Mutants of a nanobody designed against a thioesterase family protein

The target is a thioesterase family protein from an uncultured Selenomonas species.

Target sequence: MVETKIAVGMKREAVSKVTEENTAIAMKSGSLPVFATPSMTALMEQAAAELVDDLVPEDWTSVGISLNIRHKAATALGRDVRGEAEVKSFDGRQLTFAVKAFDDAGEIGEGIHERVLVNREKFMGKVAAK

Starting nanobody, numbered sequentially along the chain: QVKLQESGGGLVQPGESLTLSCAVSVRLSGDTYMGWYRQAPGKQREMVASISNDGIANYLDSVKGRFTVSRDNTKNTVKLQMNSLKPEDTAIYYCNAKEYDDISIKAYWGQGTQVTVSS

Here is the predicted structure of the unmutated complex.
Amino acid sequence: MVETKIAVGMKREAVSKVTEENTAIAMKSGSLPVFATPSMTALMEQAAAELVDDLVPEDWTSVGISLNIRHKAATALGRDVRGEAEVKSFDGRQLTFAVKAFDDAGEIGEGIHERVLVNREKFMGKVAAK
Amino acid sequence: QVKLQESGGGLVQPGESLTLSCAVSVRLSGDTYMGWYRQAPGKQREMVASISNDGIANYLDSVKGRFTVSRDNTKNTVKLQMNSLKPEDTAIYYCNAKEYDDISIKAYWGQGTQVTVSS
Repeated sequence: MVETKIAVGMKREAVSKVTEENTAIAMKSGSLPVFATPSMTALMEQAAAELVDDLVPEDWTSVGISLNIRHKAATALGRDVRGEAEVKSFDGRQLTFAVKAFDDAGEIGEGIHERVLVNREKFMGKVAAK
Repeated sequence: QVKLQESGGGLVQPGESLTLSCAVSVRLSGDTYMGWYRQAPGKQREMVASISNDGIANYLDSVKGRFTVSRDNTKNTVKLQMNSLKPEDTAIYYCNAKEYDDISIKAYWGQGTQVTVSS
């Protein structure tokens, strides 16, 4: 189907900062000015998505199909955060990642994320045809 | 309905070989993958080998070079040749088939066959 450079054990990092745009208040996911759970989740997914895009042909990419996440510690506005994704399995089409997130004090979240490789044009064509 | 039937498991000594086979009751359509997962007692199920309908194979790192997955699309079968077996290969082995329609996945599983490598 598609040839890739994906291998189990590969890792990618994504970095960000807690800003007024990614707090729970801003995301409408809570009432406190702390790093939002959906923002942490998006950072983890960014790491996984960018890992795949570096390793597949240009006419291919991936889409997320599941996230099972625990947000284990809060992070204040203005602090640095990062997400990490590691490939745990790959069957030739579907990937499973272990994902983690950190601030300067340590790990703030973890979980499992799944993605499926898709051809860009074929996928968008089916979406548009709906 | 799609049914998967494994055969070929058993008890062997370290260094010996086994061939697992799986018959799929109907022809699968679209982008398809067939393969093998295994689960040892107290451990999570893990992908061992997978092969696309175009013959592209993927393997768990610990079995590369020892195991070979193959597929016969005419007979709707998938086989796993397991050479140089080790005690850590002991597990229930499950046949798996997947049909992808973009991101939609239909997955089918066999009931499993026991492989035991004596220590």

All structures, gains, losses and neutral effects described here are computed, not measured.

(1) The first mutant changes Y to W at position 100, in CDR3 of the starting design, which serves as the reference. Y100 hydrogen-bonds to target D91 and Q94 and rests against R93, Q94 and V116. The edit is predicted to disfavor complex formation and is not kept. No reliable bound arrangement emerges for W100, whose larger ring system may not fit this space.

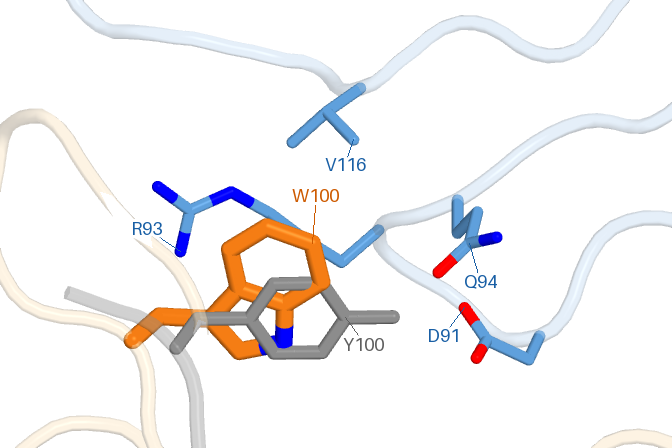
Y to W at position 100 near target D91, R93, Q94 and V116, with the old side chain in gray, the new one in orange and target residues in blue. Here and below, any dashes link polar atoms that lie close in one sampled model; the text counts only contacts that most of the models share.

(2) This mutant changes Y to F at position 100, removing the hydroxyl that can hydrogen-bond to target D91 and Q94. It is predicted to bind more strongly and becomes the reference. F100 still lies against target R93, Q94 and V116. Binder K98 now hydrogen-bonds to Q94 and binder I105 touches it, while binder D101 and D102 lose contact with target K126. The hydroxyl appears dispensable, perhaps because K98 can satisfy the polar groups nearby.

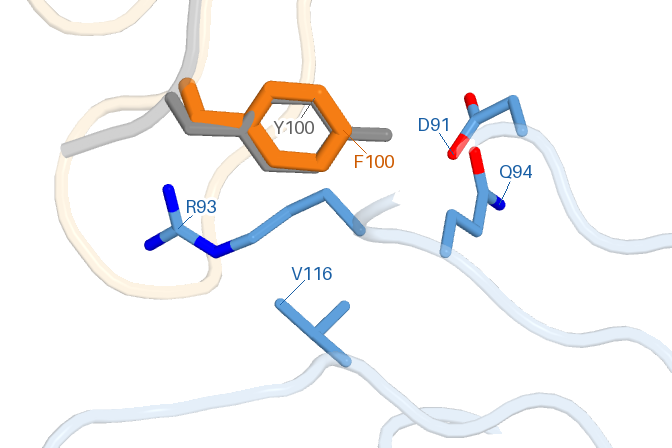
Y to F at position 100, with target D91, R93, Q94 and V116.

(3) The edit is D to Q at position 31, in CDR1, where the aspartate forms a salt bridge with target R93. Put simply, the binder is expected to stick much less tightly, and D31 stays. The mutant cannot be placed on the target with confidence. Glutamine is longer and uncharged, so the lost charge pairing is a plausible cause.

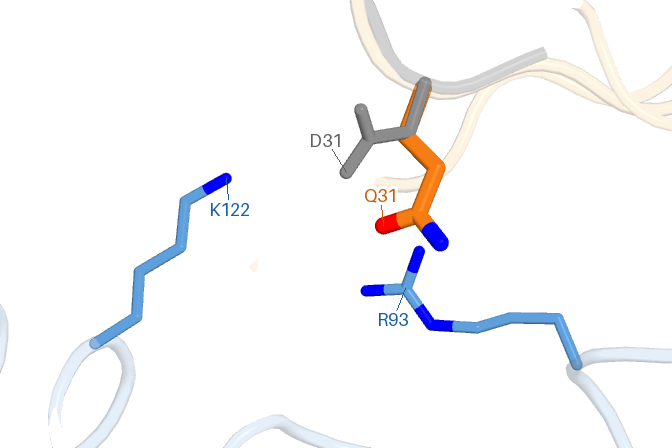
D to Q at position 31, overlaid on the reference pose, with target R93 and K122.

(4) The edit is I to H at position 56, in CDR2. I56 lies along the target's N-terminal M1, V2 and E3. The predicted verdict is a severely impaired binder, so I56 remains. No dependable complex is obtained. A flat, polar imidazole may be a poor substitute for an aliphatic group next to methionine and valine.

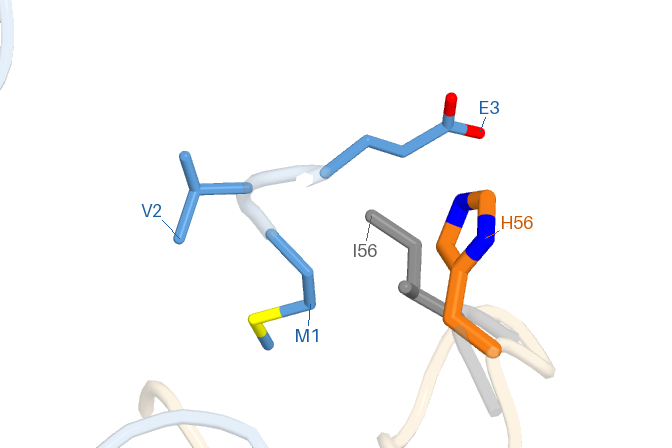
I to H at position 56, with target M1, V2 and E3.

(5) This mutant combines D to Q at position 31, N to T at position 58 and D to W at position 102. D31 pairs with target R93, N58 touches D91, and D102 touches F123 while its backbone hydrogen-bonds to R93. The combination is computed to destabilize the complex greatly and is discarded. Its binding mode is unresolved. Q31 alone causes a large loss in mutant 3, so little can be inferred about the other edits.

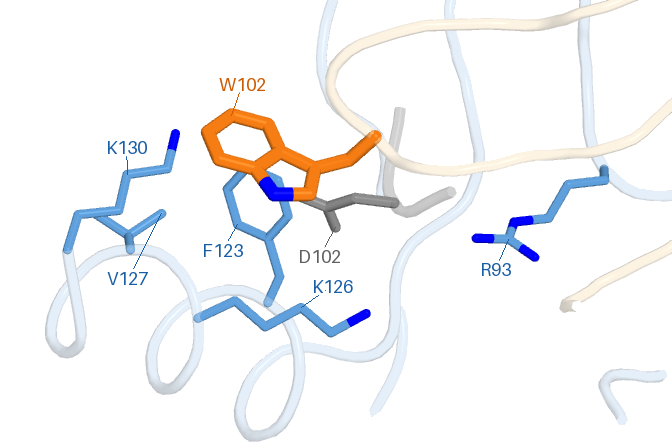
D to W at position 102, overlaid on the reference pose, with target R93, F123, K126, V127 and K130.

(6) This mutant combines N to T at position 58, D to W at position 102 and I to L at position 103. N58 touches target D91, D102 contacts R93 and F123, and I103 sits on the hydrophobic patch of V63, I65, V116 and F123. Against the reference, the mutant is predicted to be a better binder, and all three edits are carried forward. T58 reaches target F90 as well as D91, and L103 covers the same patch as before. W102 lacks the backbone hydrogen bond but spreads over target F123, K126, V127 and K130. An indole plausibly suits these nonpolar groups and lysine stems, although this mutant cannot assign the gain to any one edit.

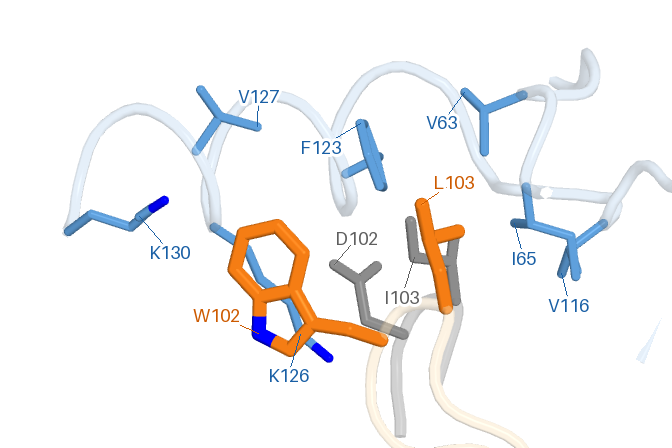
I to L at position 103 and D to W at position 102, with target V63, I65, V116, F123, K126, V127 and K130.

(7) The edit is K to R at position 98, in CDR3. K98 makes a salt bridge with target D91 and a hydrogen bond to Q94. The edit is expected to disfavor complex formation and is dropped. R98 keeps the salt bridge but not the hydrogen bond, and the contacts of binder D31 with target M1 and binder I56 with target V2 disappear. Positive charge alone seems insufficient, and the smaller lysine tip may fit better between D91 and Q94.

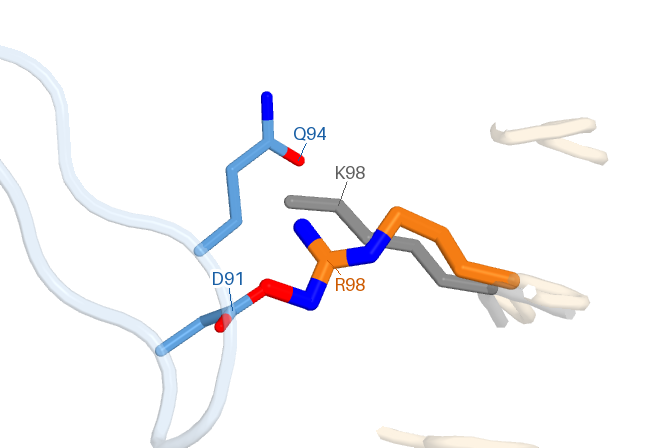
K to R at position 98, with target D91 and Q94.

(8) The edit is S to T at position 50, in CDR2. S50 touches target D91 and hydrogen-bonds to its backbone. The T50 variant is predicted to bind less strongly, so serine is retained. Threonine makes the same contacts, which therefore do not explain the loss. Crowding by the added methyl is one possibility.

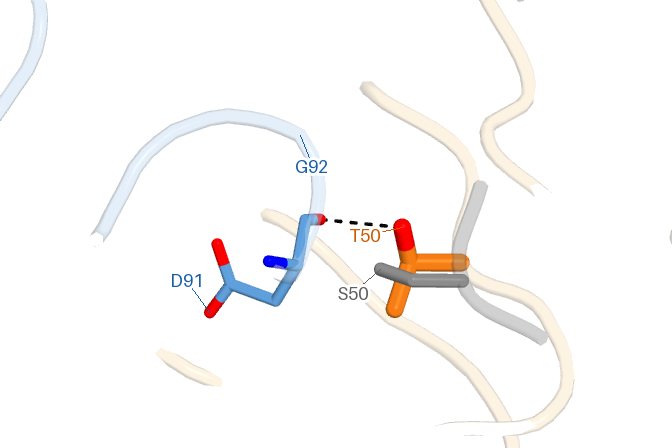
S to T at position 50, with target D91 and G92.

(9) The edit is F to L at position 100, where the ring contacts target R93, Q94 and V116. The binder is expected to stick about as tightly as before, and the reference is unchanged. L100 retains only the V116 contact. Binder Y33 moves from target M1 and G92 toward D91, gaining a hydrogen bond, and binder D31 loses M1. A medium-sized hydrophobic side chain appears adequate at position 100, even without a ring.

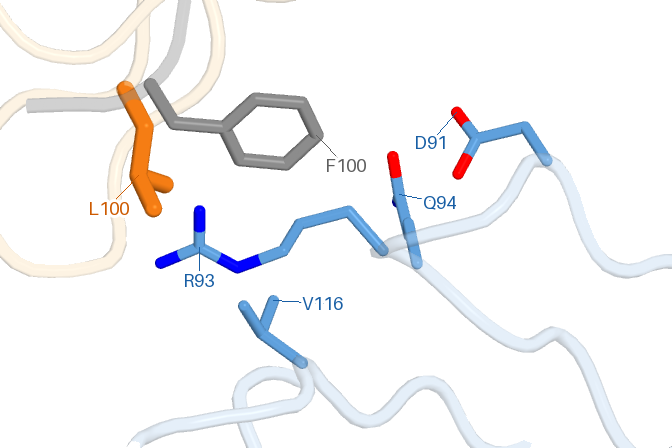
F to L at position 100, with target D91, R93, Q94 and V116.

(10) This mutant combines D to F at position 31, T to K at position 58 and I to Q at position 105. D31 touches target M1 and pairs with R93, T58 contacts F90 and D91, and I105 contacts Q94. The computed verdict is a heavily impaired binder, and no edit is kept. No credible placement on the target is found. Removing the charge at position 31 may be enough, as in mutant 3, but the edits are not separated.

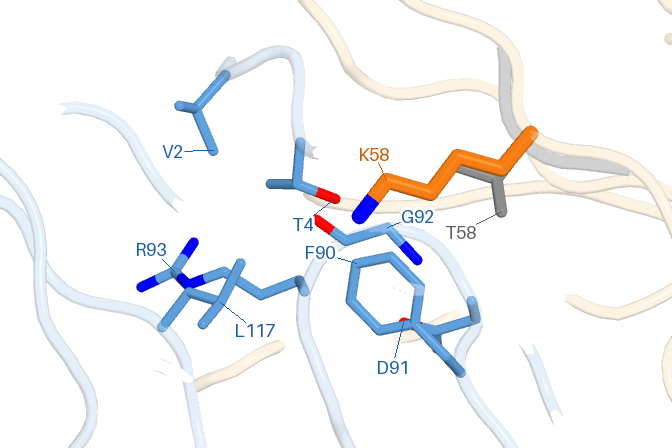
T to K at position 58, overlaid on the reference pose, with target residues including F90, D91, G92 and R93.

(11) This mutant combines D to R at position 54, K to P at position 98 and F to Y at position 100. D54 hydrogen-bonds to the backbone of target M1, K98 engages D91 and Q94, and F100 contacts R93, Q94 and V116. The set is predicted to destabilize the complex severely and is rejected. The bound geometry is uncertain. Proline cannot pair with D91 and may distort CDR3, R54 reverses a charge near the target's N-terminus, and Y100 undoes the edit of mutant 2. Any of these could contribute.

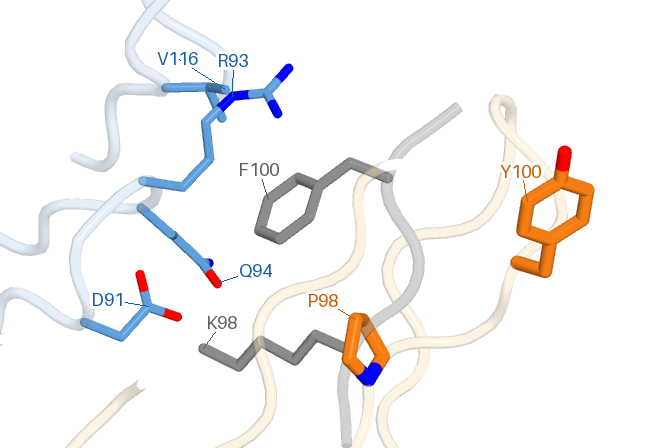
F to Y at position 100 and K to P at position 98, overlaid on the reference pose, with target D91, R93, Q94 and V116.

(12) This mutant combines Y to M at position 33, F to L at position 100 and I to M at position 105. Y33 contacts target M1, G92 and R93, F100 contacts R93, Q94 and V116, and I105 contacts Q94. The mutant is predicted to be a far poorer binder than the reference, which stands. M33 keeps the tyrosine's partners and M105 touches target R93 and Q94, but L100 only grazes R93 and V116. Binder D31, S50 and T58 lose packing against target M1, D91 and F90, respectively. Since L100 alone is neutral, the loss probably involves the other edits or their combination.

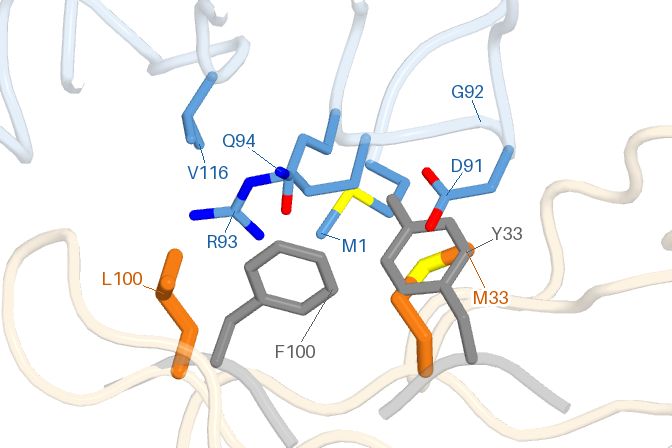
Y to M at position 33 and F to L at position 100, with target M1, D91, G92, R93, Q94 and V116.

(13) The edit is Y to M at position 33 alone, in CDR1, where the tyrosine lies against target M1, G92 and R93. It is computed to favor complex formation, and this mutant becomes the reference. M33 keeps G92 and R93, while both it and binder D31 lose contact with target M1. No new contact explains the gain, although a flexible side chain may follow this target loop more easily. The loss in mutant 12 thus points to M105 or to an interaction among its edits.

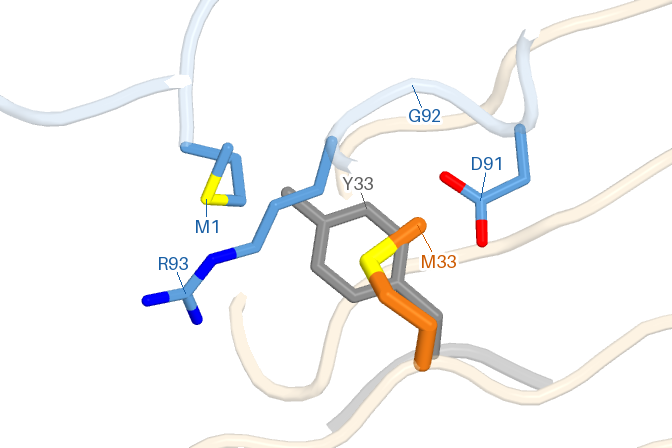
Y to M at position 33, with target M1, D91, G92 and R93.

(14) The edit is I to F at position 105, in CDR3, where isoleucine touches target Q94. The F105 variant is predicted to bind much less strongly and is set aside. Its ring contacts target V63, I65 and V116 instead. Binder M33 exchanges target G92 for M1, and binder T58 loses F90 and G92. The ring may crowd the patch that binder L103 already uses and loosen the hold on the target loop.

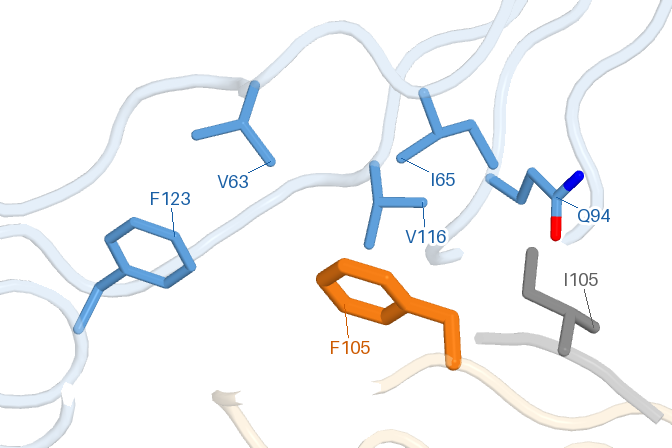
I to F at position 105, with target V63, I65, Q94, V116 and F123.

(15) The edit is T to N at position 58, restoring the starting residue. T58 contacts target F90, D91 and G92. The binder is expected to stick less tightly, so T58 stays. N58 keeps D91 and G92 but misses F90, and binder F100 loses target Q94. Threonine's methyl probably suits the F90 ring better than an amide does, which suggests that T58 contributes to the gain in mutant 6.

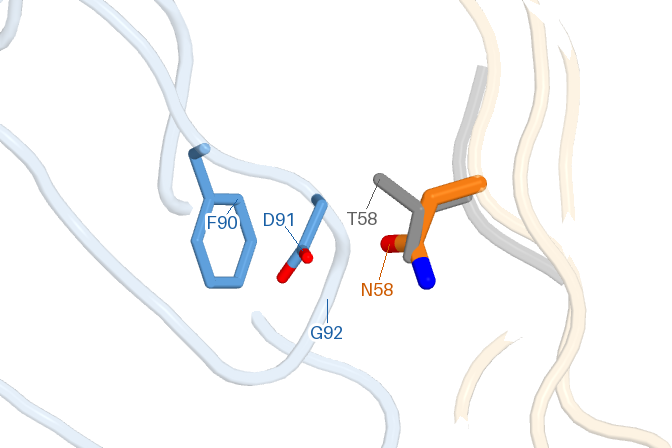
T to N at position 58, with target F90, D91 and G92.

(16) This mutant combines S to Y at position 52, I to L at position 56 and I to V at position 105. S52 and I56 touch target M1, and I105 touches Q94. The predicted verdict is a greatly impaired binder, and the edits are discarded. The nanobody shifts on the target. Y52 contacts target W60 and R93 and hydrogen-bonds to the G92 backbone, L56 meets V2, E3, T4, P57 and W60, and V105 only brushes R93. Binder D54 gains a salt bridge with target K122 but loses its hydrogen bond to M1. Binder D31 no longer pairs with target R93, and binder S50 loses packing against D91. The bulk of Y52 may drive the shift, although it is not tested alone.

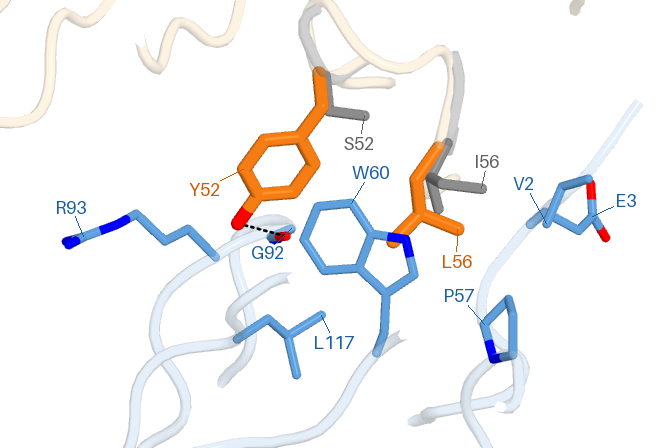
I to L at position 56 and S to Y at position 52, with the old binder overlaid on the new pose, near target V2, E3, P57, W60, G92, R93 and L117.

(17) The edit is I to V at position 56, where isoleucine touches target M1. It is computed to leave the stability of the complex about unchanged, and the reference keeps I56. V56 still touches M1, although binder F100 loses target Q94. A smaller branched aliphatic residue seems sufficient here.

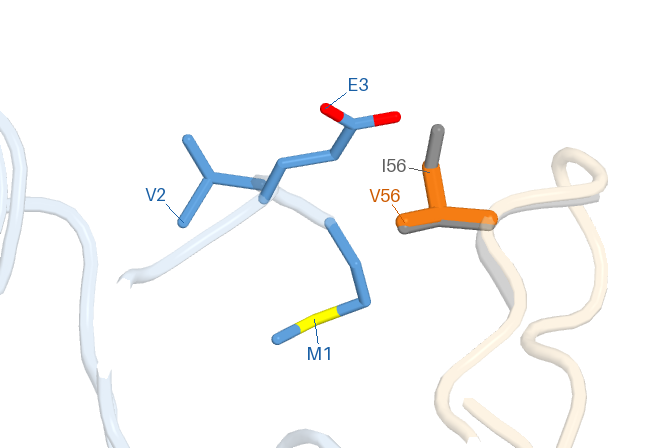
I to V at position 56, with target M1, V2 and E3.

The best design overall is mutant 13, which carries M33, T58, F100, W102 and L103. It is predicted to bind far better than the starting nanobody, with moderate confidence in the modelled interface.

Final sequence: QVKLQESGGGLVQPGESLTLSCAVSVRLSGDTMMGWYRQAPGKQREMVASISNDGIATYLDSVKGRFTVSRDNTKNTVKLQMNSLKPEDTAIYYCNAKEFDWLSIKAYWGQGTQVTVSS

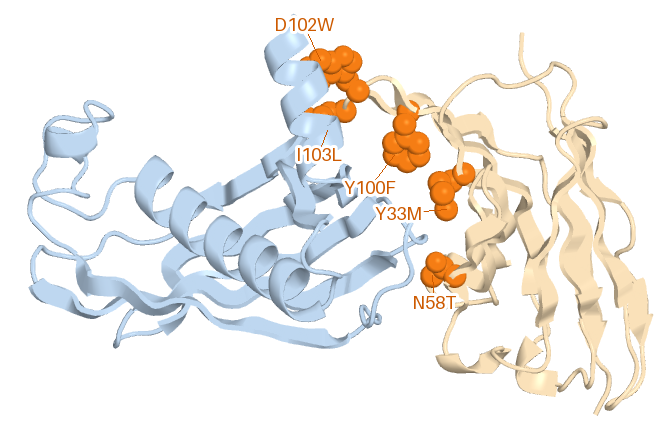
The final complex, with the target in pale blue, the binder in pale orange and side chains that differ from the start as orange spheres.

The predictions favor a binder that holds target residues F90 to Q94 with closely fitted side chains. Binder D31 supplies a negative charge for target R93, binder K98 bridges target D91 and Q94, and binder S50 hydrogen-bonds to the D91 backbone. Around these, the binder does best with methionine at position 33, threonine at 58 and phenylalanine at 100, where leucine is also tolerated with Y33 and I105 present.

On either side, the models favor hydrophobic cover. Binder L103 sits on target V63, I65 and F123, and binder W102 lies along F123, K126, V127 and K130, although neither edit is tested alone. Target M1 accepts isoleucine or valine at binder position 56, with binder S52 and D54 alongside.

The predictions argue against removing the charge at binder position 31, placing histidine at 56, or enlarging the residues at 50, 98, 100 and 105. New contacts do not appear to compensate when they come with a looser hold on the target's D91 to R93 loop.